# Tuning a nanobody against Q12XB4

Our target is the protein with UniProt accession Q12XB4: MLDFVGLGLFDEKDISLKGLEKIHNADKVYVEFYTSILMGTDLEKMEMLYKKKITVLSREDVEQHAEDWLVDAKDSNVVFLTGGDTMVSTTHVDLRLRAADMGIKTTLIHGASIASAICGLSGLQNYRFGKSVTIPHPYVSNRGVRVVSQTPYDTIKNNIEAGLHTAVFLDIDKDKGYMTVNQAMEILLEVEGKLGEGVMVDRLAVGIARAGSPSPVVKADYIEALRDYYLGGPLHIVVIPAELHFVEAEALVKLAGAPEGILENID

Our starting nanobody, numbered sequentially along the chain, is: EVQLVESGGGVVQPGGSLRLSCAASGFTVSSNYLYWYRQAAGIERELIASIYSYGSTYYVDSVKGRFTISRDNSENTMYLQMNSLRAEDTGLYYCARVTYTYDSSGYRTYYFDHWGQGTLVTVSS

This is the structural model for those sequences.
């Protein structure tokens, strides 16, 4: 039997009681850290609280060599741990399909997802969100050309035109580190400078740091000002609001420190 | 000790090109905010281009599309490629390192903490 267990947002305590019960009854426990990272914990803290040895799987182990460890779930209880909620923003449905082909029963034990947490933290309505996007770290190509993805700009533009908010995930790289809200604002302004379409001009953004922690930071300001705001340590995420309902605007002012002037533009 | 040394200035005809260099010592160009600015005779210095620590670049409208700021981390040097030069581009070109502190409201306040000596660019027929 293979149980997929979500770890929630921030630390080892975010696991559900049902998730912890599955771990306690498991013969083998696996985790992957490549789709998401719990910033408030590490493997040692997880093993101490859960009272179980946990084996870390690489992307290759999960995506190319899944049968090597899935086979254990034929005759024993196997748990597969993922940050957040098990299937949200992952390709792990493929593991469920492979397990089904092998005759292995699977279950999902949900965890809190960042997709829902940003709505509560910002006061923005979940059904007013459009397609999400990730801002990748810029890189230098083999020909020495700096590459900055235009896709986040275009996704934000299209959502705004449809009256929809954008959840903007920030890249994580082994060498370049955790992208900050400051860096994300710099990138969006750089692309605006190239395109000149005005999408990022006088545009409100919401920076969120350490969602699920005891002391998350939620700060709303115009992109140029938010570029210069200190949010502290990782992980960071951005939300770009489109047209705001009055309650959403009031929430950003009162809960995220948005400029009070945004209330004057609500019809 | 932090130092910035500009080079590459000279005399050039309108429509010509020059490449300025800003050699840095005592810090890493890839970890800092670096600015080019110029000063014509009798007027205040003006910012013309910047490159941020993360690599984003910004230009004032008067040079946008004609000037390109870049850096070479292996040489620890910032560059300004100036194309389609005009008479109004004549002046003393400086590079500067910009740093910041956070104010009591949590926002950055930027300071110029080190300056180069400047390199002269003359655009004349």
């Amino acid at each position: 039997m293979l149980d997929f267990v979500g770890l929630g947002l921030f630390d080892e305590k975010d696991i559900s009681l049902k998730g912890l019960e599955k771990i306690h009854n498991a013969d083998k426990v696996y985790v992957e850290f490549y789709t998401s990272i719990l910033m408030g914990t590490d493997l040692e803290k997880m093993e101490m609280l859960y009272k179980k040895k946990i084996t870390v799987l690489s992307r290759e182990d999960v995506e190319q060599h899944a049968e090597d460890w899935l086979v254990d779930a034929k005759d024993s209880n196997v748990v597969f741990l993922t940050g957040g909620d098990t299937m949200v923003s992952t390709t792990h449905v493929d593991l469920r399909l492979r397990a089904a082909d092998m005759g292995i029963k699977t279950t999902l034990i949900h965890g809190a997802s960042i997709a829902s947490a940003i709505c509560g933290l910002s006061g923005l309505q979940n059904y007013r969100f459009g397609k999400s996007v990730t801002i990748p770290h810029p890189y230098v190509s083999n020909r020495g050309v700096r590459v900055v993805s235009q896709t986040p700009y275009d996704t934000i533009k299209n959502n705004i035109e449809a009256g929809l908010h954008t959840a903007v995930f920030l890249d994580i790289d082994k060498d370049k580190g955790y992208m900050t809200v400051n860096q994300a604002m710099e990138i969006l302004l750089e692309v605006e400078g190239k395109l000149g379409e005005g999408v990022m001009v006088d545009r409100l953004a919401v920076g969120i740091a350490r969602a699920g922690s005891p002391s998350p930071v939620v700060k709303a300001d115009y992109i140029e000002a938010l570029r210069d705001y200190y949010l502290g340590g990782p992980l960071h995420i951005v939300v770009i609001p489109a047209e705001l309902h009055f309650v959403e605007a009031e929430a950003l002012v009162k809960l995220a420190g948005a400029p009070e002037g945004i209330l004057e533009n609500i019809d | 000790e932090v130092q910035l040394v500009e080079s590459g200035g000279g005399v050039v005809q309108p429509g010509g090109s020059l490449r300025l260099s800003c050699a840095a010592s005592g810090f890493t160009v890839s970890s800092n905010y670096l600015y080019w600015y110029r000063q014509a005779a009798g007027i205040e210095r003006e910012l013309i281009a910047s490159i941020y620590s993360y690599g984003s670049t910004y230009y004032v409208d008067s040079v946008k599309g004609r000037f390109t700021i870049s850096r070479d981390n292996s040489e620890n040097t910032m560059y300004l490629q100036m194309n389609s030069l005009r008479a109004e581009d004549t002046g003393l070109y400086y590079c500067a390192r910009v740093t910041y502190t956070y104010d009591s409201s949590g926002y950055r306040t930027y300071y110029f903490d080190h300056w180069g000596q400047g390199t002269l660019v003359t655009v004349s027929s």

Every structure and binding effect here, however plausible, is computed rather than measured.

## 1. T99E/S105E/T109R

We begin in CDR3, where T99E/S105E/T109R weakens predicted binding. Binder position 105 only grazes target Y229, before and after, and the other two hold no lasting contact. Elsewhere, binder S56 and R108 lose their packing against target E190 and N182, respectively, so the cost may be indirect. We keep the starting design.

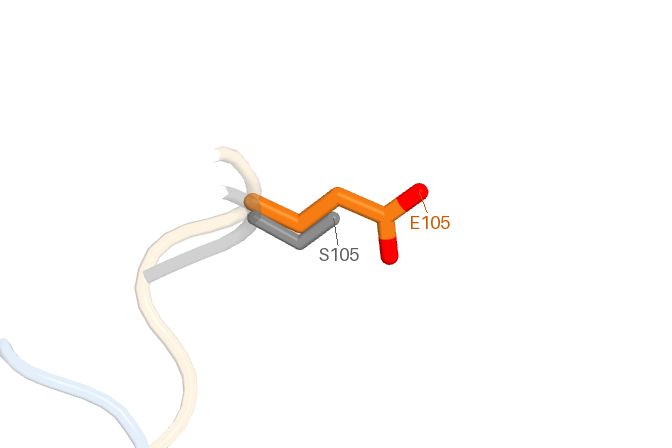
Here is S105E, old side chain gray and new orange, with no target residue (blue in close-ups) near enough to draw. Only one of the repeated predictions is pictured each time, with dashes for its possible hydrogen bonds; some don't hold up in repeat predictions, and the text doesn't count them.

## 2. S50R/T99K/S105E

We set S50R/T99K/S105E against the running best and find its predicted binding slightly inferior. Positions 99 and 105 gain no contacts, while the new arginine in CDR2 lands near target R227. Repulsion between those positive charges may contribute, and we leave this variant behind.

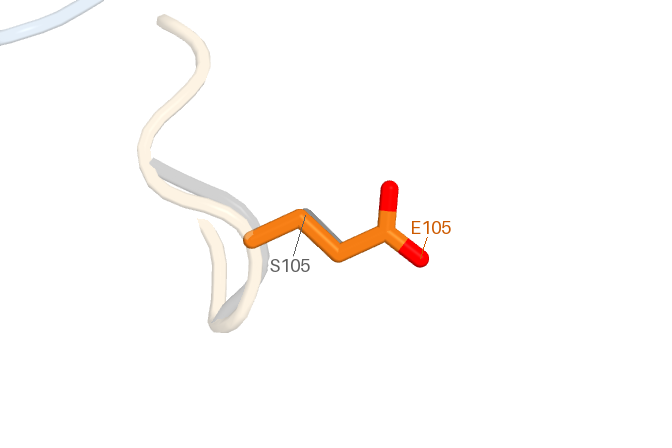
This is S105E, with no target residue close enough to show.

## 3. Y58F/R108D

Predicted binding after Y58F/R108D: greatly reduced. In the starting binder, Y58 of CDR2 has no steady partner, but R108 of CDR3 rests against target N182 and D228 and pairs backbone to backbone with the latter. The variant cannot be placed reliably. An aspartate might repel target D228, though we cannot separate the two mutations.

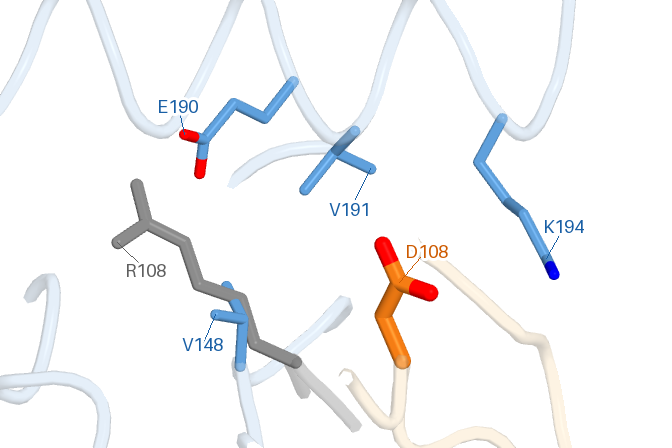
R108D appears with target V148, E190, V191 and K194, the old binder overlaid on the new pose.

## 4. S31D/T99E/T109R

S31D/T99E/T109R weakens modelled binding. Neither position 31 in CDR1 nor the two CDR3 positions engage the target steadily, before or after, so the contacts offer no explanation. The starting design stays.

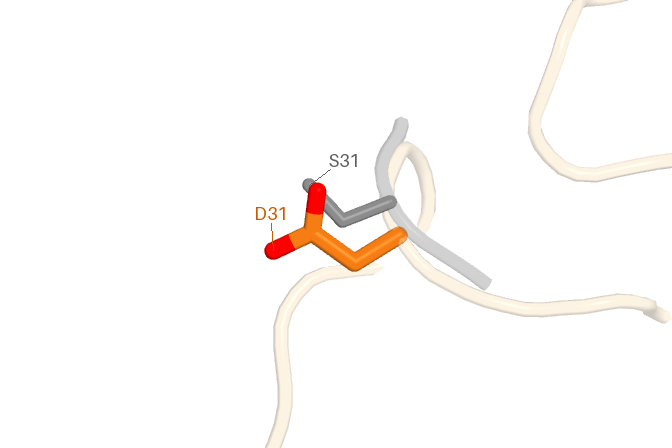
We see S31D, with no target residue in drawing range.

## 5. T99K/T109R

Compared with the running best, T99K/T109R is predicted to be superior, and we carry both mutations forward. Neither position holds a target contact in either design. Elsewhere, binder Y52 gains packing against target R227, and binder Y33 loses its hydrogen bond to target E186.

Notice that each mutation has already appeared in a losing variant, so context matters. Perhaps the pair reshapes CDR3, or its positive charge suits this rather acidic surface.

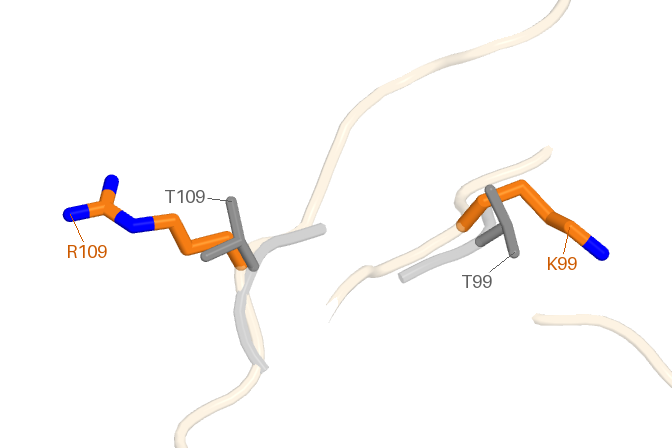
T99K and T109R are shown, with no target residue near enough to include.

## 6. S31Y/Y100S/H114S

Computed binding after S31Y/Y100S/H114S: sharply reduced. None of the original residues has a steady target partner, yet the variant finds no dependable pose. The contacts do not tell us why, although binder Y100 or H114 might support the shape of CDR3.

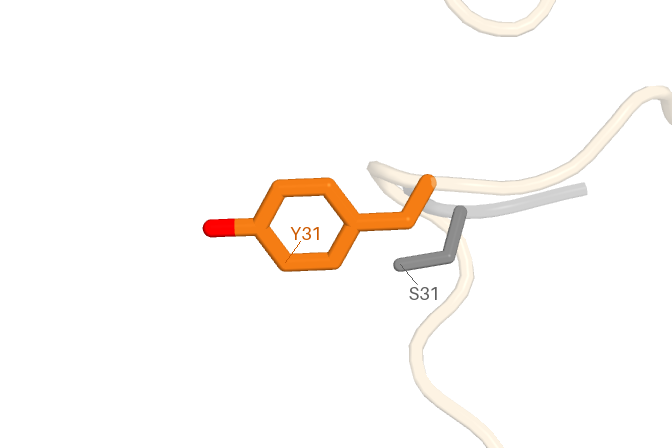
This view shows S31Y, with no target residue close enough to draw.

## 7. Y58W

Y58W alone greatly weakens predicted binding. In the running best, binder Y58 now hydrogen-bonds to the backbone of target E186 and lies against target L189. Tryptophan keeps neither contact, and binder S56 also loses its hydrogen bond to target E190. The larger ring probably fits poorly against this helix, so tyrosine stays.

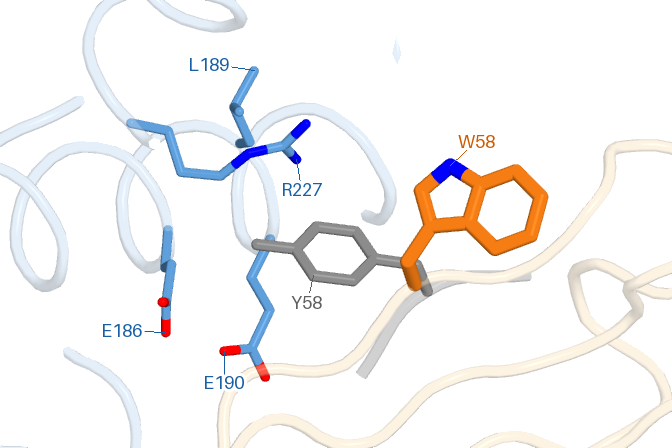
Y58W is drawn with target E186, L189, E190 and R227.

## 8. S50Y/T57Y

We set S50Y/T57Y against the running best, and predicted binding is about the same. In CDR2, Y50 gains a hydrogen bond to target R227. Where threonine only brushes target E190, Y57 packs against it and target K194, hydrogen-bonding to the lysine. Among other gains, binder R108 forms a salt bridge with target D228.

But binder Y52 loses its packing on target R227, and binder S56 and Y58 lose hydrogen bonds to the helix. Gains and losses seem to cancel, and we keep neither mutation.

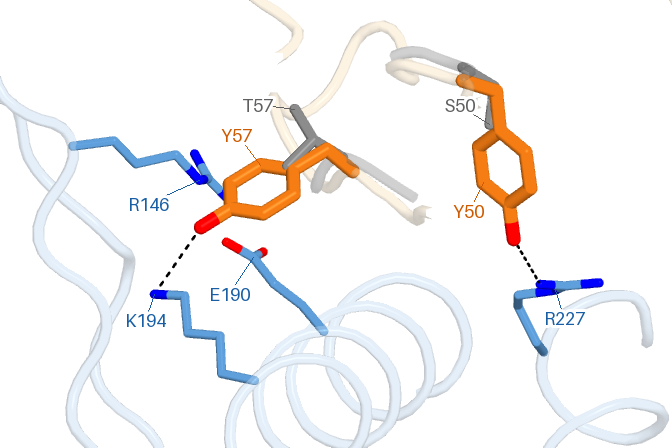
T57Y and S50Y appear with target R146, E190, K194 and R227.

## 9. T57H

Predicted binding after T57H: improved. Threonine's glancing touch on target E190 becomes a hydrogen bond from histidine. Its ring can donate to a carboxylate, which plausibly explains the gain. T57H joins T99K/T109R in the running best.

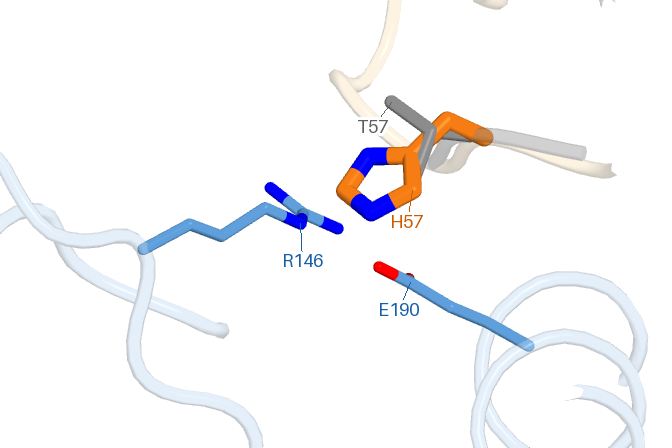
Here is T57H with target R146 and E190.

## 10. N32Y/H57T/Y58F

N32Y/H57T/Y58F probably weakens predicted binding. Position 32 in CDR1 has no steady contact either way. Binder T57 gives up the hydrogen bond to target E190, and F58 loses the one to target E186 while still lying along the helix. Elsewhere, the binder gains contacts with target E186 and loses packing on target R227. The missing bonds may matter, but nothing isolates them. The running best stands.

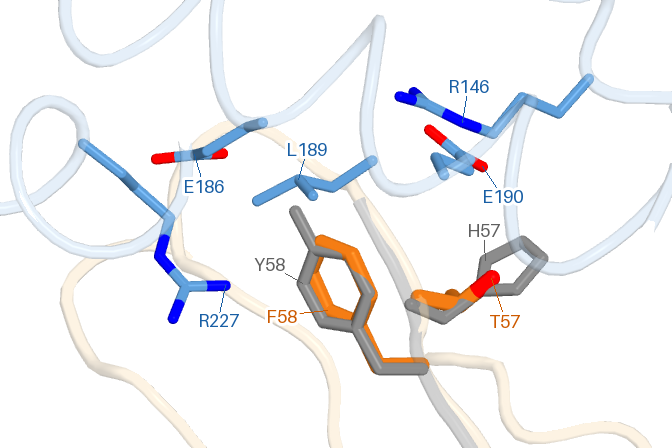
Y58F and H57T are shown with target R146, E186, L189, E190 and R227.

## 11. H57Y/R108H

Against the running best, H57Y/R108H is far inferior in predicted binding. The original binder residues hydrogen-bond to target E190 and the backbone of target D228, respectively; the variant has no trustworthy placement. Since tyrosine at 57 is tolerated in variant 8, suspicion falls on R108H, without proof.

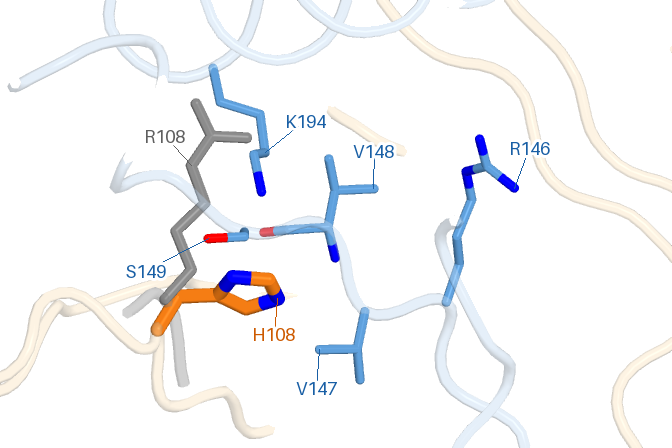
R108H appears with target R146, V147, V148, S149 and K194, the old binder superimposed on the new pose.

## 12. S56T/H57T/Y58F

Modelled binding after S56T/H57T/Y58F: improved, giving us a new running best. Binder T56 keeps serine's hydrogen bond to target E186 and adds packing against target E186, I187 and E190. Binder T57 replaces histidine's bond to target E190 with bonds from both backbone and side chain. Binder F58 loses tyrosine's hydrogen bond but covers target E186, L189 and E190.

Recall that variant 10 shares H57T/Y58F. The extra methyl group at 56 may seat CDR2 more snugly, but N32Y is also absent here, so S56T cannot take sole credit.

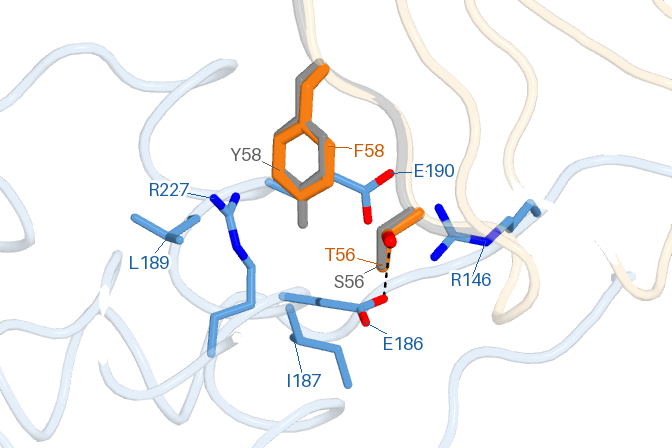
We see S56T and Y58F with target R146, E186, I187, L189, E190 and R227.

## 13. Y102M/Y107F/R108Y

Y102M/Y107F/R108Y severely weakens predicted binding. In the running best's CDR3, Y102 leans on target Y230, Y107 hydrogen-bonds to target K219 and D221, and R108 pairs with target D228. Phenylalanine lacks tyrosine's bonding hydroxyl, which is one possible cause, but the new pose is too uncertain to interpret.

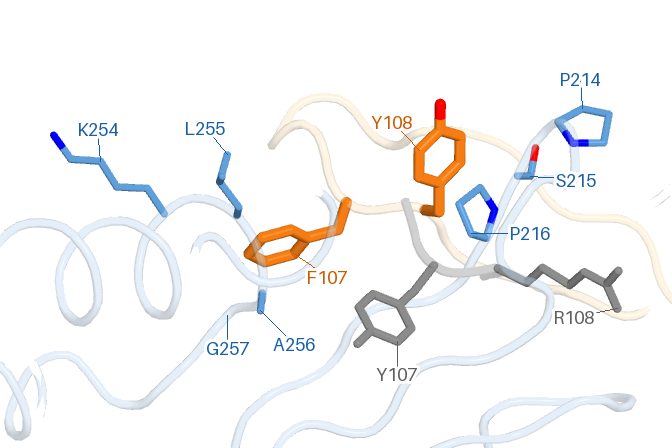
Y107F and R108Y appear with target P214 to P216 and K254 to G257, the old binder overlaid on the new pose.

## 14. T57K/Y107K/R108N

We set T57K/Y107K/R108N against the running best and find its predicted binding far inferior. It replaces the binder's partners for target E190 and D228 and removes the ring lying against target K219, A225 and Y229. No reliable pose emerges, perhaps because both loops are disturbed together.

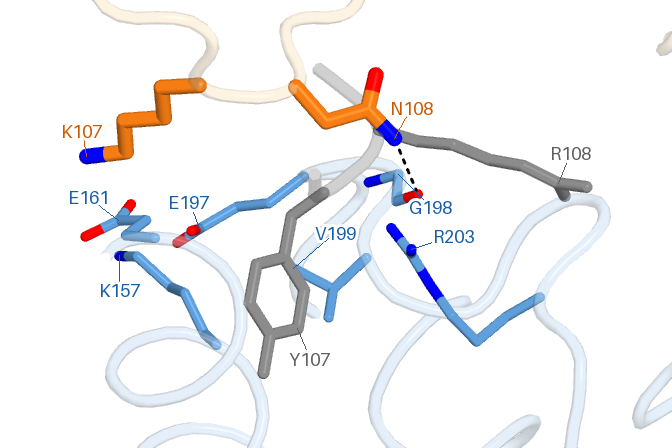
Y107K and R108N appear with target K157, E161, E197 to V199 and R203, the old binder superimposed on the new pose.

## What this target wants

The overall best is variant 12, carrying S56T/Y58F/T99K/T109R relative to the start: EVQLVESGGGVVQPGGSLRLSCAASGFTVSSNYLYWYRQAAGIERELIASIYSYGTTFYVDSVKGRFTISRDNSENTMYLQMNSLRAEDTGLYYCARVKYTYDSSGYRRYYFDHWGQGTLVTVSS

It is predicted to bind far better than the starting nanobody, with a confidently modelled interface.

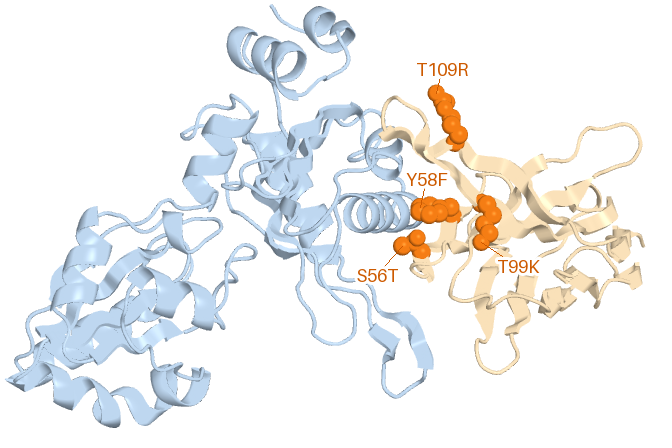
The whole final complex has the target in pale blue, the binder in pale orange, and side chains that differ from the start as orange spheres.

The predictions favor two gripping regions. In CDR2, Y52 lies against target E186 and R227, Y54 reaches target H137 and its surroundings, and the G55 backbone bonds to target R146. Along the target helix from E186 to E190, they favor small hydroxyl-bearing threonine at binder position 56, a hydrogen-bond donor such as threonine or histidine at 57, and phenylalanine or tyrosine at 58.

In CDR3, they favor keeping tyrosines 102, 107 and 110 for packing, the last two also for hydrogen bonds, along with G106 and R108, whose backbones pair with target Y230 and D228. Away from direct contact, they favor binder K99 and R109 together.

What should we avoid? The predictions argue against tryptophan at 58 and, less firmly, a positive charge beside target R227. Every variant replacing binder R108 or Y107 fares far worse, though always alongside other mutations. And even loop residues without a steady target contact may not be free to change.